# Mutating a minibinder against 5-carboxymethyl-2-hydroxymuconate isomerase

Target, the isomerase from Paracoccaceae: MANVKFFIDAALMREKDAALDGLLAQTRALLCARLDIPEAACQFVAIGVRSLADQPAVNIEISLLPKPDRTAEKLRSLCEDARDIATRILSAHTAVRCAQLDAATYIAIK

Starting minibinder, 78 residues: HGYRERARRMEAFLRFVEEKNAQYGLGAQRRVAAEALELLRRLARNPDDADAQRRLERYSFALRVFKGDLYASYMRPR

Predicted complex (target, then binder):
């Protein structure tokens, strides 16, 4: 399970509209390979937002369940790679945040 | 199949990506290729490893998607 939200400055999102499908597809392929997750267990969305001019125009939030092989080093490496992909595709400063959910309390209804 | 031959080809691809990384920022591609290479080497030693086969399929898909991006972004022939 993984839930990935791209918060993208609304003007940038309009400017780069044609690149969004590729961004989502590449990031999903990266995450599914690195974390050994089937694509059907993931949700990826891009969300246009109003952002402050002195903040990164792209902020990626990654929520996932912990597993023993999802070490801090692996997750940091994944976040760096996700940042690099978005920075390159959108030509914009990108921040990434990854949070591991508590499996005992997490609820998803599909 | 031919995991040993595929590993050699992945080694060549990884060297290409490493050479271009400083110019084009290919850290994600480099890391995925390196991990795929490790899977190929494991499969060359044990071809019946179903876990490694499944994981290699995911990495192979990611690399095909990345090659499209690399092609679109930095090396656009027409």
């Amino acid at each position: 399970m993984a839930n990935v939200k791209f918060f993208i400055d609304a003007a940038l999102m309009r400017e780069k509209d044609a690149a969004l499908d590729g961004l989502l597809a590449q990031t999903r392929a990266l995450l599914c390979a690195r974390l050994d997750i089937p694509e059907a267990a993931c949700q990826f969305v891009a969300i246009g937002v109003r952002s402050l001019a002195d903040q990164p125009a792209v902020n990626i939030e990654i929520s996932l369940l912990p597993k023993p092989d999802r070490t801090a080093e692996k997750l940091r490496s994944l976040c760096e790679d996700a940042r690099d992909i978005a920075t390159r595709i959108l030509s914009a400063h990108t921040a990434v945040r990854c949070a591991q959910l508590d499996a005992a309390t997490y609820i998803a209804i599909k | 199949h031919g995991y040993r031959e595929r590993a050699r080809r992945m080694e060549a691809f990884l060297r290409f990506v490493e050479e271009k990384n400083a110019q084009y920022g290919l850290g994600a591609q480099r890391r995925v290729a390196a991990e795929a290479l490790e899977l190929l080497r494991r499969l060359a030693r044990n071809p019946d490893d179903a876990d490694a086969q499944r994981r290699l399929e995911r990495y192979s898909f990611a690399l095909r998607v990345f090659k499209g991006d690399l092609y679109a972004s930095y090396m656009r022939p027409r």

The site on the target combined a nonpolar helical patch (A29, L30, A33, I85), polar and charged neighbors (Q26, R34, D81, R88), and a loop carrying D36, I37 and P38. The binder met it mainly through its second and third helices. All structures and binding effects described here were computed, and however plausible, none was measured.

The starting sequence served as the first working design. Residues belong to the binder unless marked as the target's.

## Design 1: R31Q+R58I+D69E

R31 in helix 2 had formed a salt bridge with target D81, R58 in helix 3 with target D36, and D69 in helix 4 with target R88. Predicted binding was far weaker, and the variant could not be placed reliably. Removing positive charges that faced acidic residues was a likely cause, though no single mutation could be blamed.

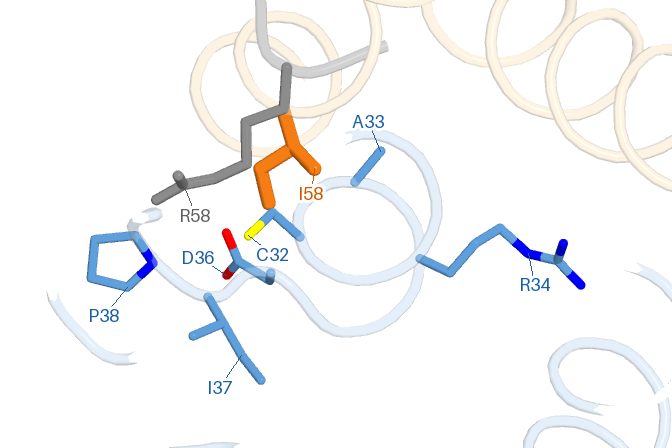
R58I overlaid on the earlier pose, with the old side chain gray, the new one orange, and target residues including A33, D36 and P38 blue. Throughout, dashed lines are the polar contacts of just the one model drawn; the description keeps to bonds found in a majority of the models.

## Design 2: R31M+R58Q

Besides their salt bridges, R31 had rested against target R34 and S77, and R58 had hydrogen-bonded to the backbone of target I37. Replacing both gave a large predicted loss. No dependable pose emerged. Methionine and glutamine keep some of arginine's length but none of its charge, which probably mattered here.

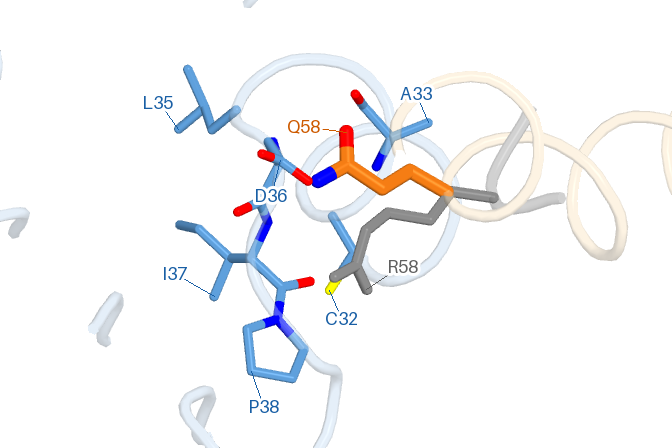
R58Q superimposed on the earlier pose, beside target A33, D36, I37 and P38.

## Design 3: A62T

A62 in helix 3 had sat against target A29. Threonine was predicted to be strongly deleterious, leaving the binder's placement uncertain. Its branched, polar side chain may not have fitted where the helices approached closely, and it also favors helix formation less than alanine does.

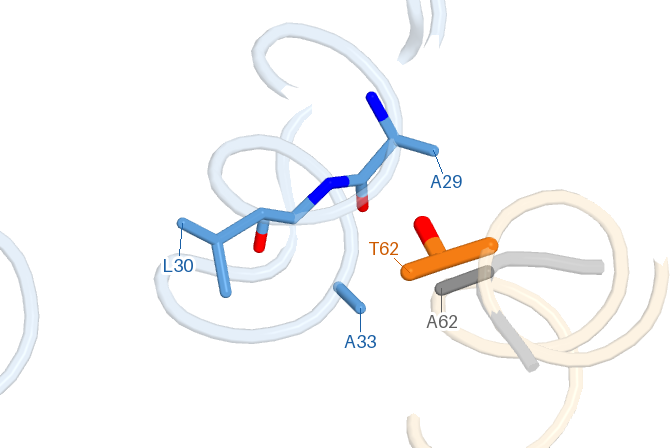
A62T laid over the earlier pose, near target A29, L30 and A33.

## Design 4: A28N+E35V+R58S

In helix 2, A28 had touched target D81 and I85 while E35 paired with target R34; R58 had held the target's D36 loop. Predicted binding fell sharply, with no trustworthy pose to inspect. Lost charge pairs or crowding by asparagine could each have contributed.

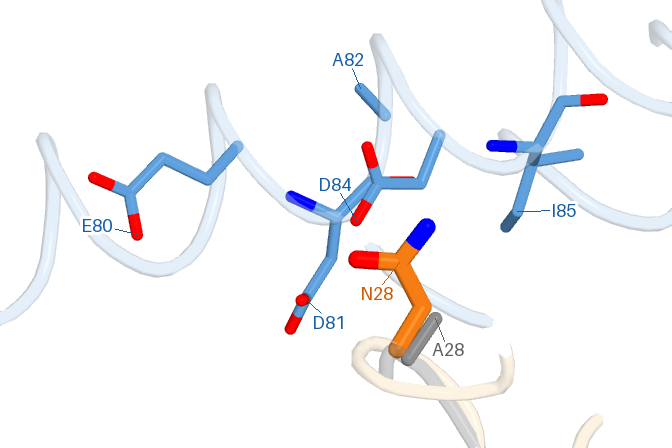
A28N overlaid on the earlier pose, near target D81, D84 and I85.

## Design 5: G25N+R58V

G25, in a loop, had only grazed target R88, whereas R58 had lain across target A33, D36 and P38. The result was a large predicted loss and an unresolved binding mode. Valine could not reproduce arginine's reach or charge, and replacing glycine may also have strained the binder's loop.

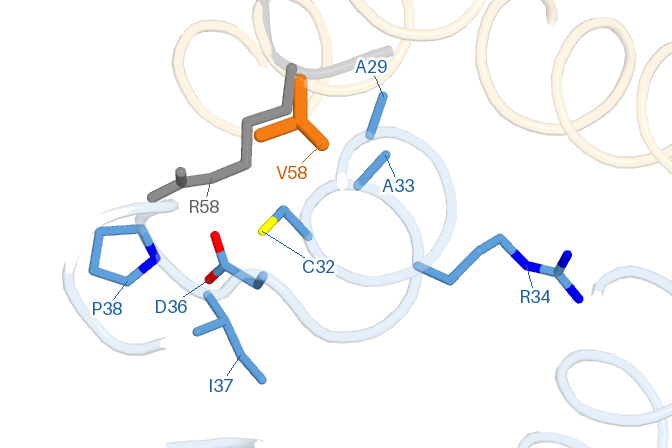
R58V superimposed on the earlier pose, facing target A33, D36 and P38.

## Design 6: F61Y

F61 in helix 3 had leaned on target A29. Tyrosine gave a predicted gain, and this became the working design. Y61 kept the same contact, so the gain had no clear explanation. The added hydroxyl may have suited a position near the acidic target E39.

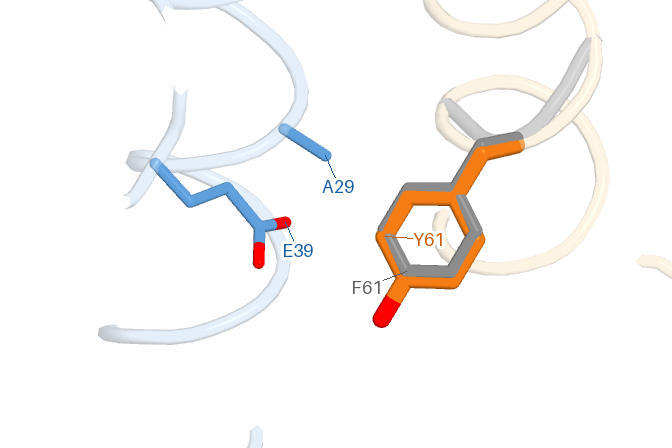
F61Y beside target A29 and E39.

## Design 7: E35F+R58E

E35 had been salt-bridged to target R34, and R58 to target D36. Predicted binding was much weaker than for the F61Y working design, and no reliable complex was obtained. Glutamate at 58 would probably repel target D36, while phenylalanine at 35 could not preserve a salt bridge.

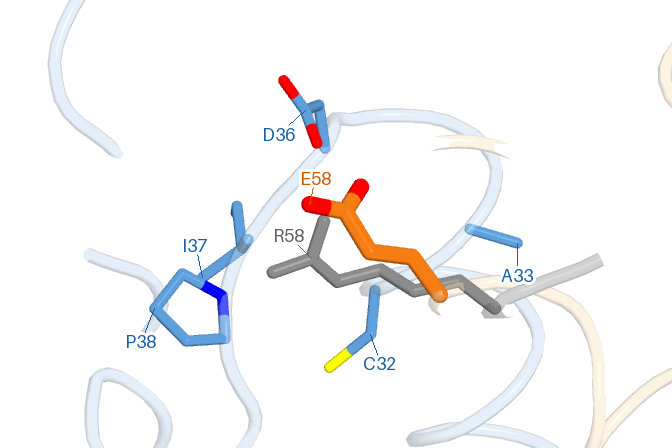
R58E laid over the earlier pose, near target D36, I37 and P38.

## Design 8: R58A

R58 had contacted target A33, paired with target D36 and hydrogen-bonded to the target I37 backbone. Alanine alone caused a large predicted loss, with no well-defined pose. This isolated the arginine's importance and suggested that its removal could have accounted for much of the earlier losses involving position 58.

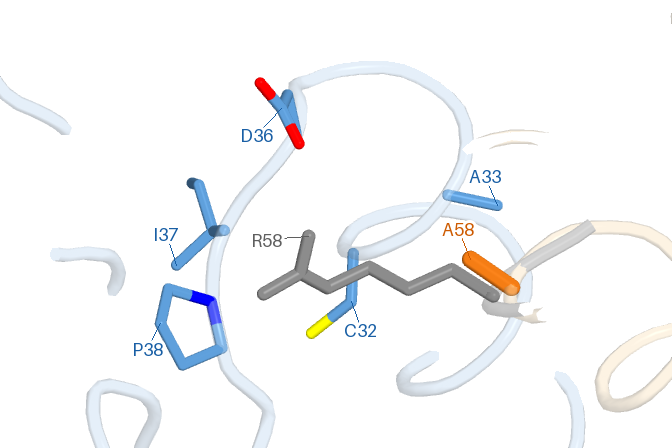
R58A beside target A33, D36 and I37.

## Design 9: V32S+R54K+R58Y

V32 in helix 2 had touched target R34, while R54 and R58 in helix 3 both paired with target D36. The combination was predicted to be strongly deleterious. K54 kept its salt bridge, and S32 only brushed target R34. Y58 still lay against target A33 and D36 but lacked arginine's polar bonds, and the E35 and R55 salt bridges disappeared. Bulk at 58 was apparently not enough.

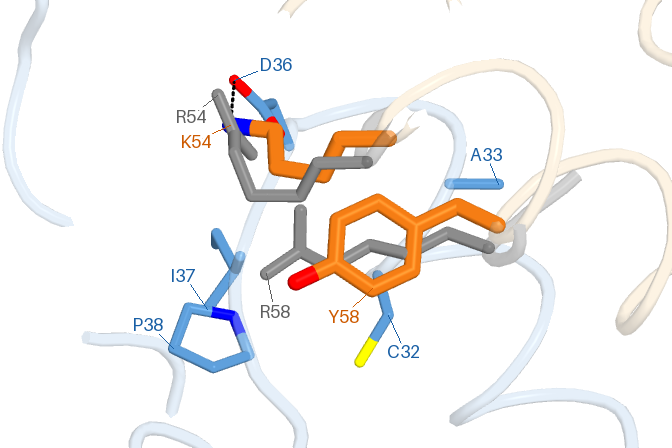
R58Y and R54K around target A33, D36 and P38.

## Design 10: G2R+L56A+K67F

G2 in helix 1, and L56 and K67 in helix 3, had made no persistent contact with the target. Predicted binding was stronger, and all three mutations joined F61Y in the working design. The new residues also stayed off the target, and R31 lost its contact with target S77. The contacts did not explain the gain; an effect on the binder's own fold was possible.

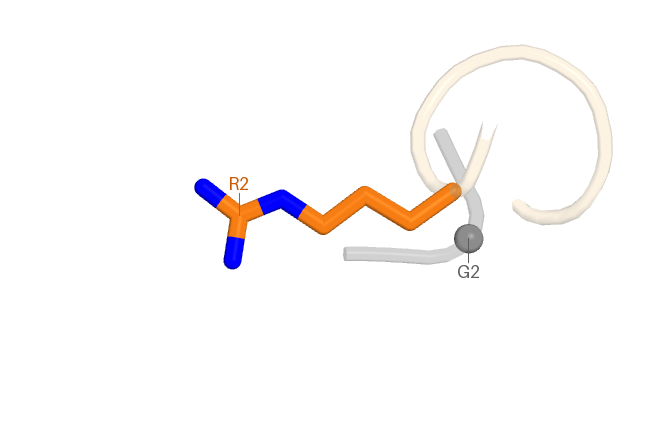
G2R, with no target residue close enough to be drawn.

## Design 11: E57D

E57, next to R58 in helix 3, had no stable partner on the target. Shortening it was predicted to be neutral, and the mutation was not kept. D57 likewise made no lasting contact, consistent with a side chain outside the interface.

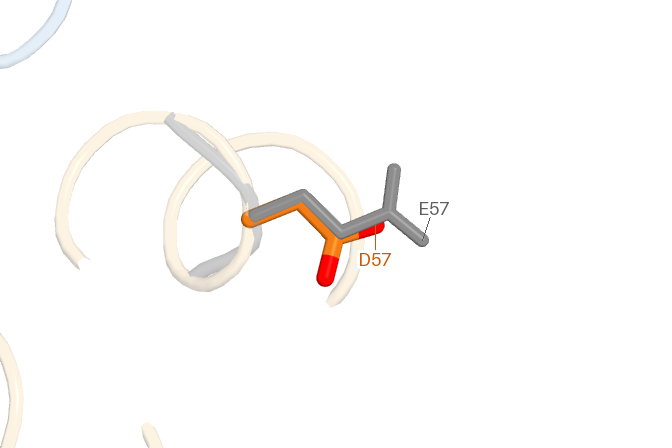
E57D, with no target residue near enough to show.

## Design 12: Q29M+R58K+Y59M

Q29 in helix 2 had skimmed target Q26 and I85, R58 had gripped the target's D36 loop, and Y59 had rested on target A33. Predicted binding was weaker. M29 reached target L30, and M59 still met target A33. K58 retained the salt bridge to target D36 but not the backbone hydrogen bond, and E35 let go of target R34. Keeping a positive charge may explain why this loss was milder than in the other designs that replaced R58.

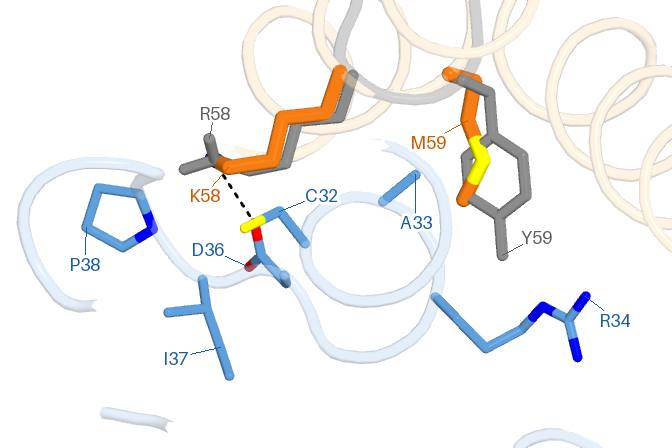
R58K and Y59M near target A33, R34, D36 and I37.

## Design 13: A28L+V65E

A28 had nestled against target D81 and I85, and V65 in helix 3 had covered target A25, Q26 and A29. The pair produced a predicted loss. L28 added a contact with target L30, but E65 no longer touched target A25, and R31 stopped packing against target D81. A carboxylate on a largely nonpolar surface, or leucine's bulk, could have been responsible.

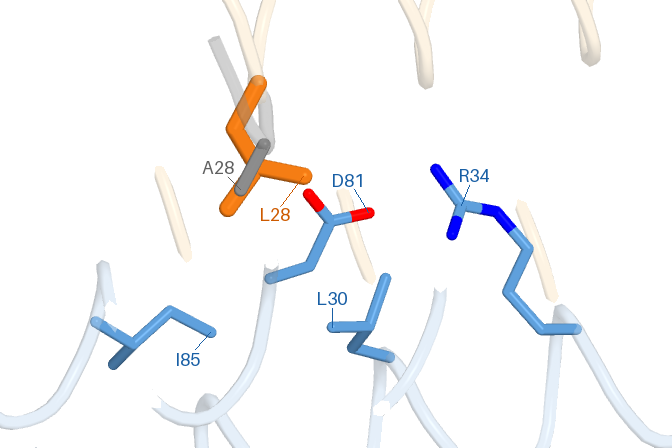
A28L among target L30, R34, D81 and I85.

## Design 14: V32L+Y61H

In the working design, V32 had scarcely reached target L30 and R34, and Y61 had lain against target A29 and E39. The mutations were predicted to be beneficial, and both were carried forward.

L32 packed against target L30, and H61 hydrogen-bonded to target E39. A28 gained a backbone hydrogen bond with target R34 and R58 settled against target I37, although R31 and E35 lost some packing. Leucine's longer nonpolar reach and histidine's polar bond both plausibly helped, but neither was tested alone.

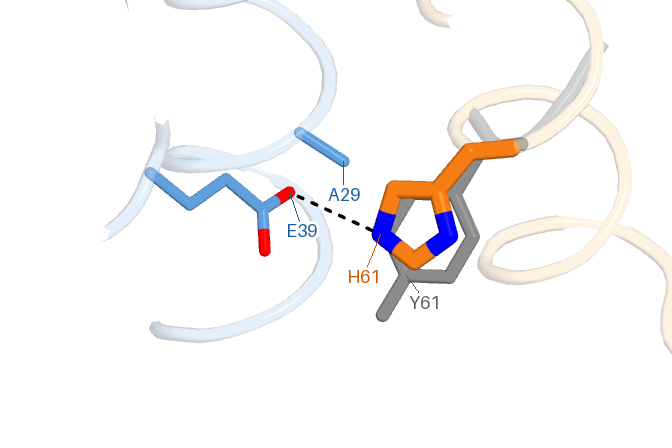
Y61H beside target A29 and E39.

## Design 15: L32I+R55K+R58M

L32 had contacted target L30, R55 in helix 3 had bridged target D36 and target D69, and R58 had spanned the target's D36 loop. Predicted binding was far weaker. I32 and K55 made only glancing contacts, and E35 lost its salt bridge. M58 stayed against target A33 and D36 without the charge pair or hydrogen bond, again suggesting that packing could not replace arginine's polar interactions.

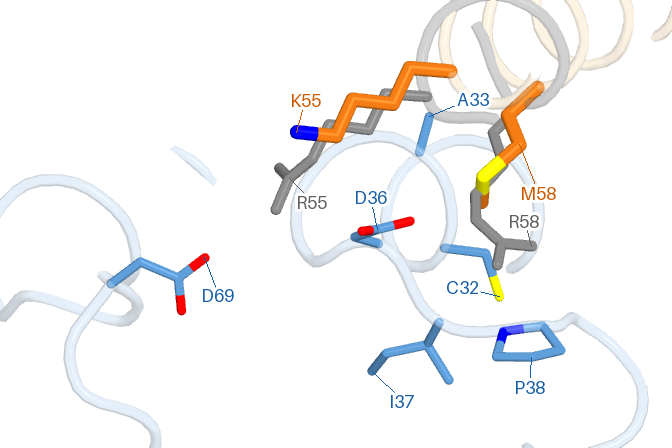
R58M and R55K near target A33, D36 and D69.

## Design 16: A28G+Y59M+F66S

A28 had touched target D81 and I85, Y59 had met target A33, and F66 in helix 3 had covered target Q26, L30 and I85. A large predicted loss followed. G28 made a backbone hydrogen bond with target D81 but lost alanine's packing, while M59 and S66 hardly reached the target. Salt bridges to target R34 and target D69 also went. Stripping nonpolar surface probably loosened the interface, and glycine may have destabilized helix 2.

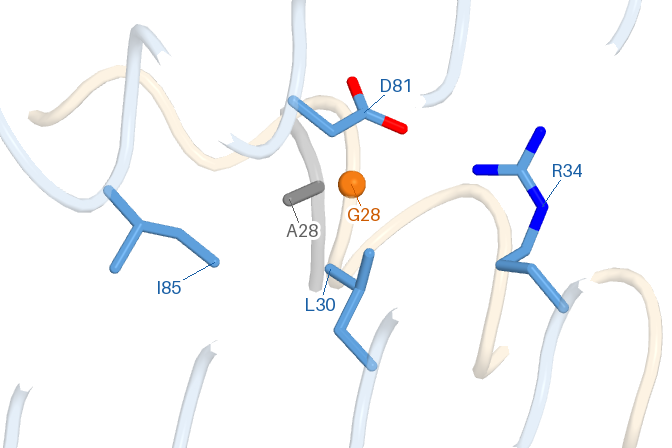
A28G near target L30, R34, D81 and I85.

## Design 17: A28V

A28 had combined packing against target D81 and I85 with a backbone hydrogen bond to target R34. Valine left predicted binding essentially unchanged and was not adopted. V28 reached target L30, but the hydrogen bond vanished and F66 lost its own contact with target L30. These changes may have offset each other.

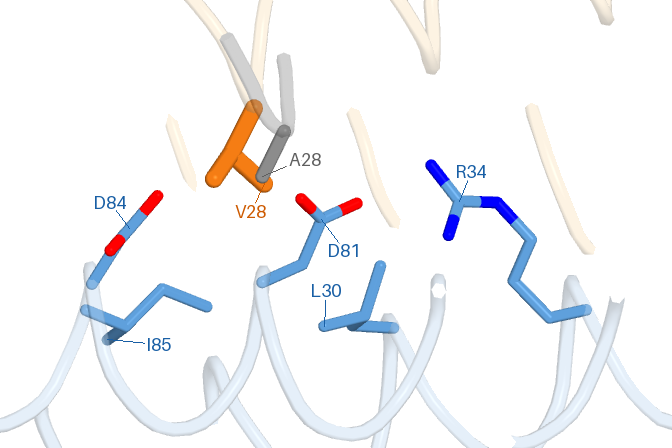
A28V among target L30, R34, D81 and I85.

## The final design

Design 14 was the best overall, carrying G2R+V32L+L56A+F61H+K67F relative to the start. Its predicted binding was far stronger than that of the starting design, and its interface was modelled with confidence.

Final sequence: HRYRERARRMEAFLRFVEEKNAQYGLGAQRRLAAEALELLRRLARNPDDADAQRRAERYSHALRVFFGDLYASYMRPR

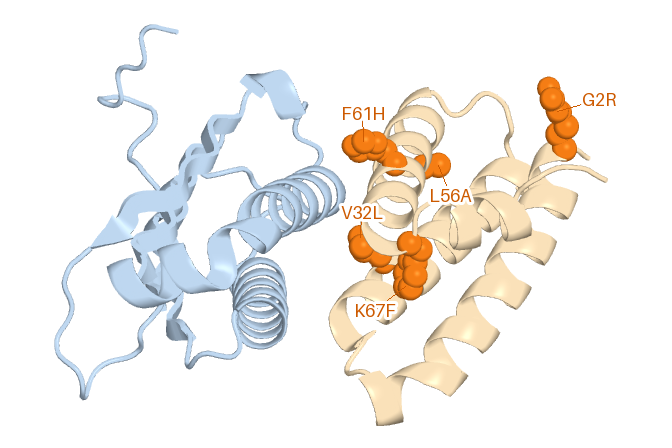
The final complex, with the target pale blue, the binder pale orange, and side chains that differ from the start as orange spheres.

## What this target wants from a binder

The predictions most clearly favored arginine at 58, where it paired with target D36, hydrogen-bonded to the target I37 backbone and packed along the loop. Every design that replaced it showed a predicted loss, although only alanine was tested alone. The final design surrounded it with complementary charges: R54 and R55 toward target D36, R55 also toward target D69, R31 toward target D81, and E35 toward target R34. Their separate contributions remained untested.

Over the target's helices, the predictions favored close nonpolar packing, with a small alanine at 62, valine at 65, and aromatic rings retained at 59 and 66. Leucine at 32 against target L30 and histidine at 61 bonding to target E39 were favored as a pair. Position 28 accepted alanine or valine.

The predictions argued against neutral or acidic residues at 58 and against threonine at 62. Less directly, because other mutations accompanied them, they also disfavored lysine at 58, a negative charge at 65, and shrinking the side chains at 28, 59 and 66 together.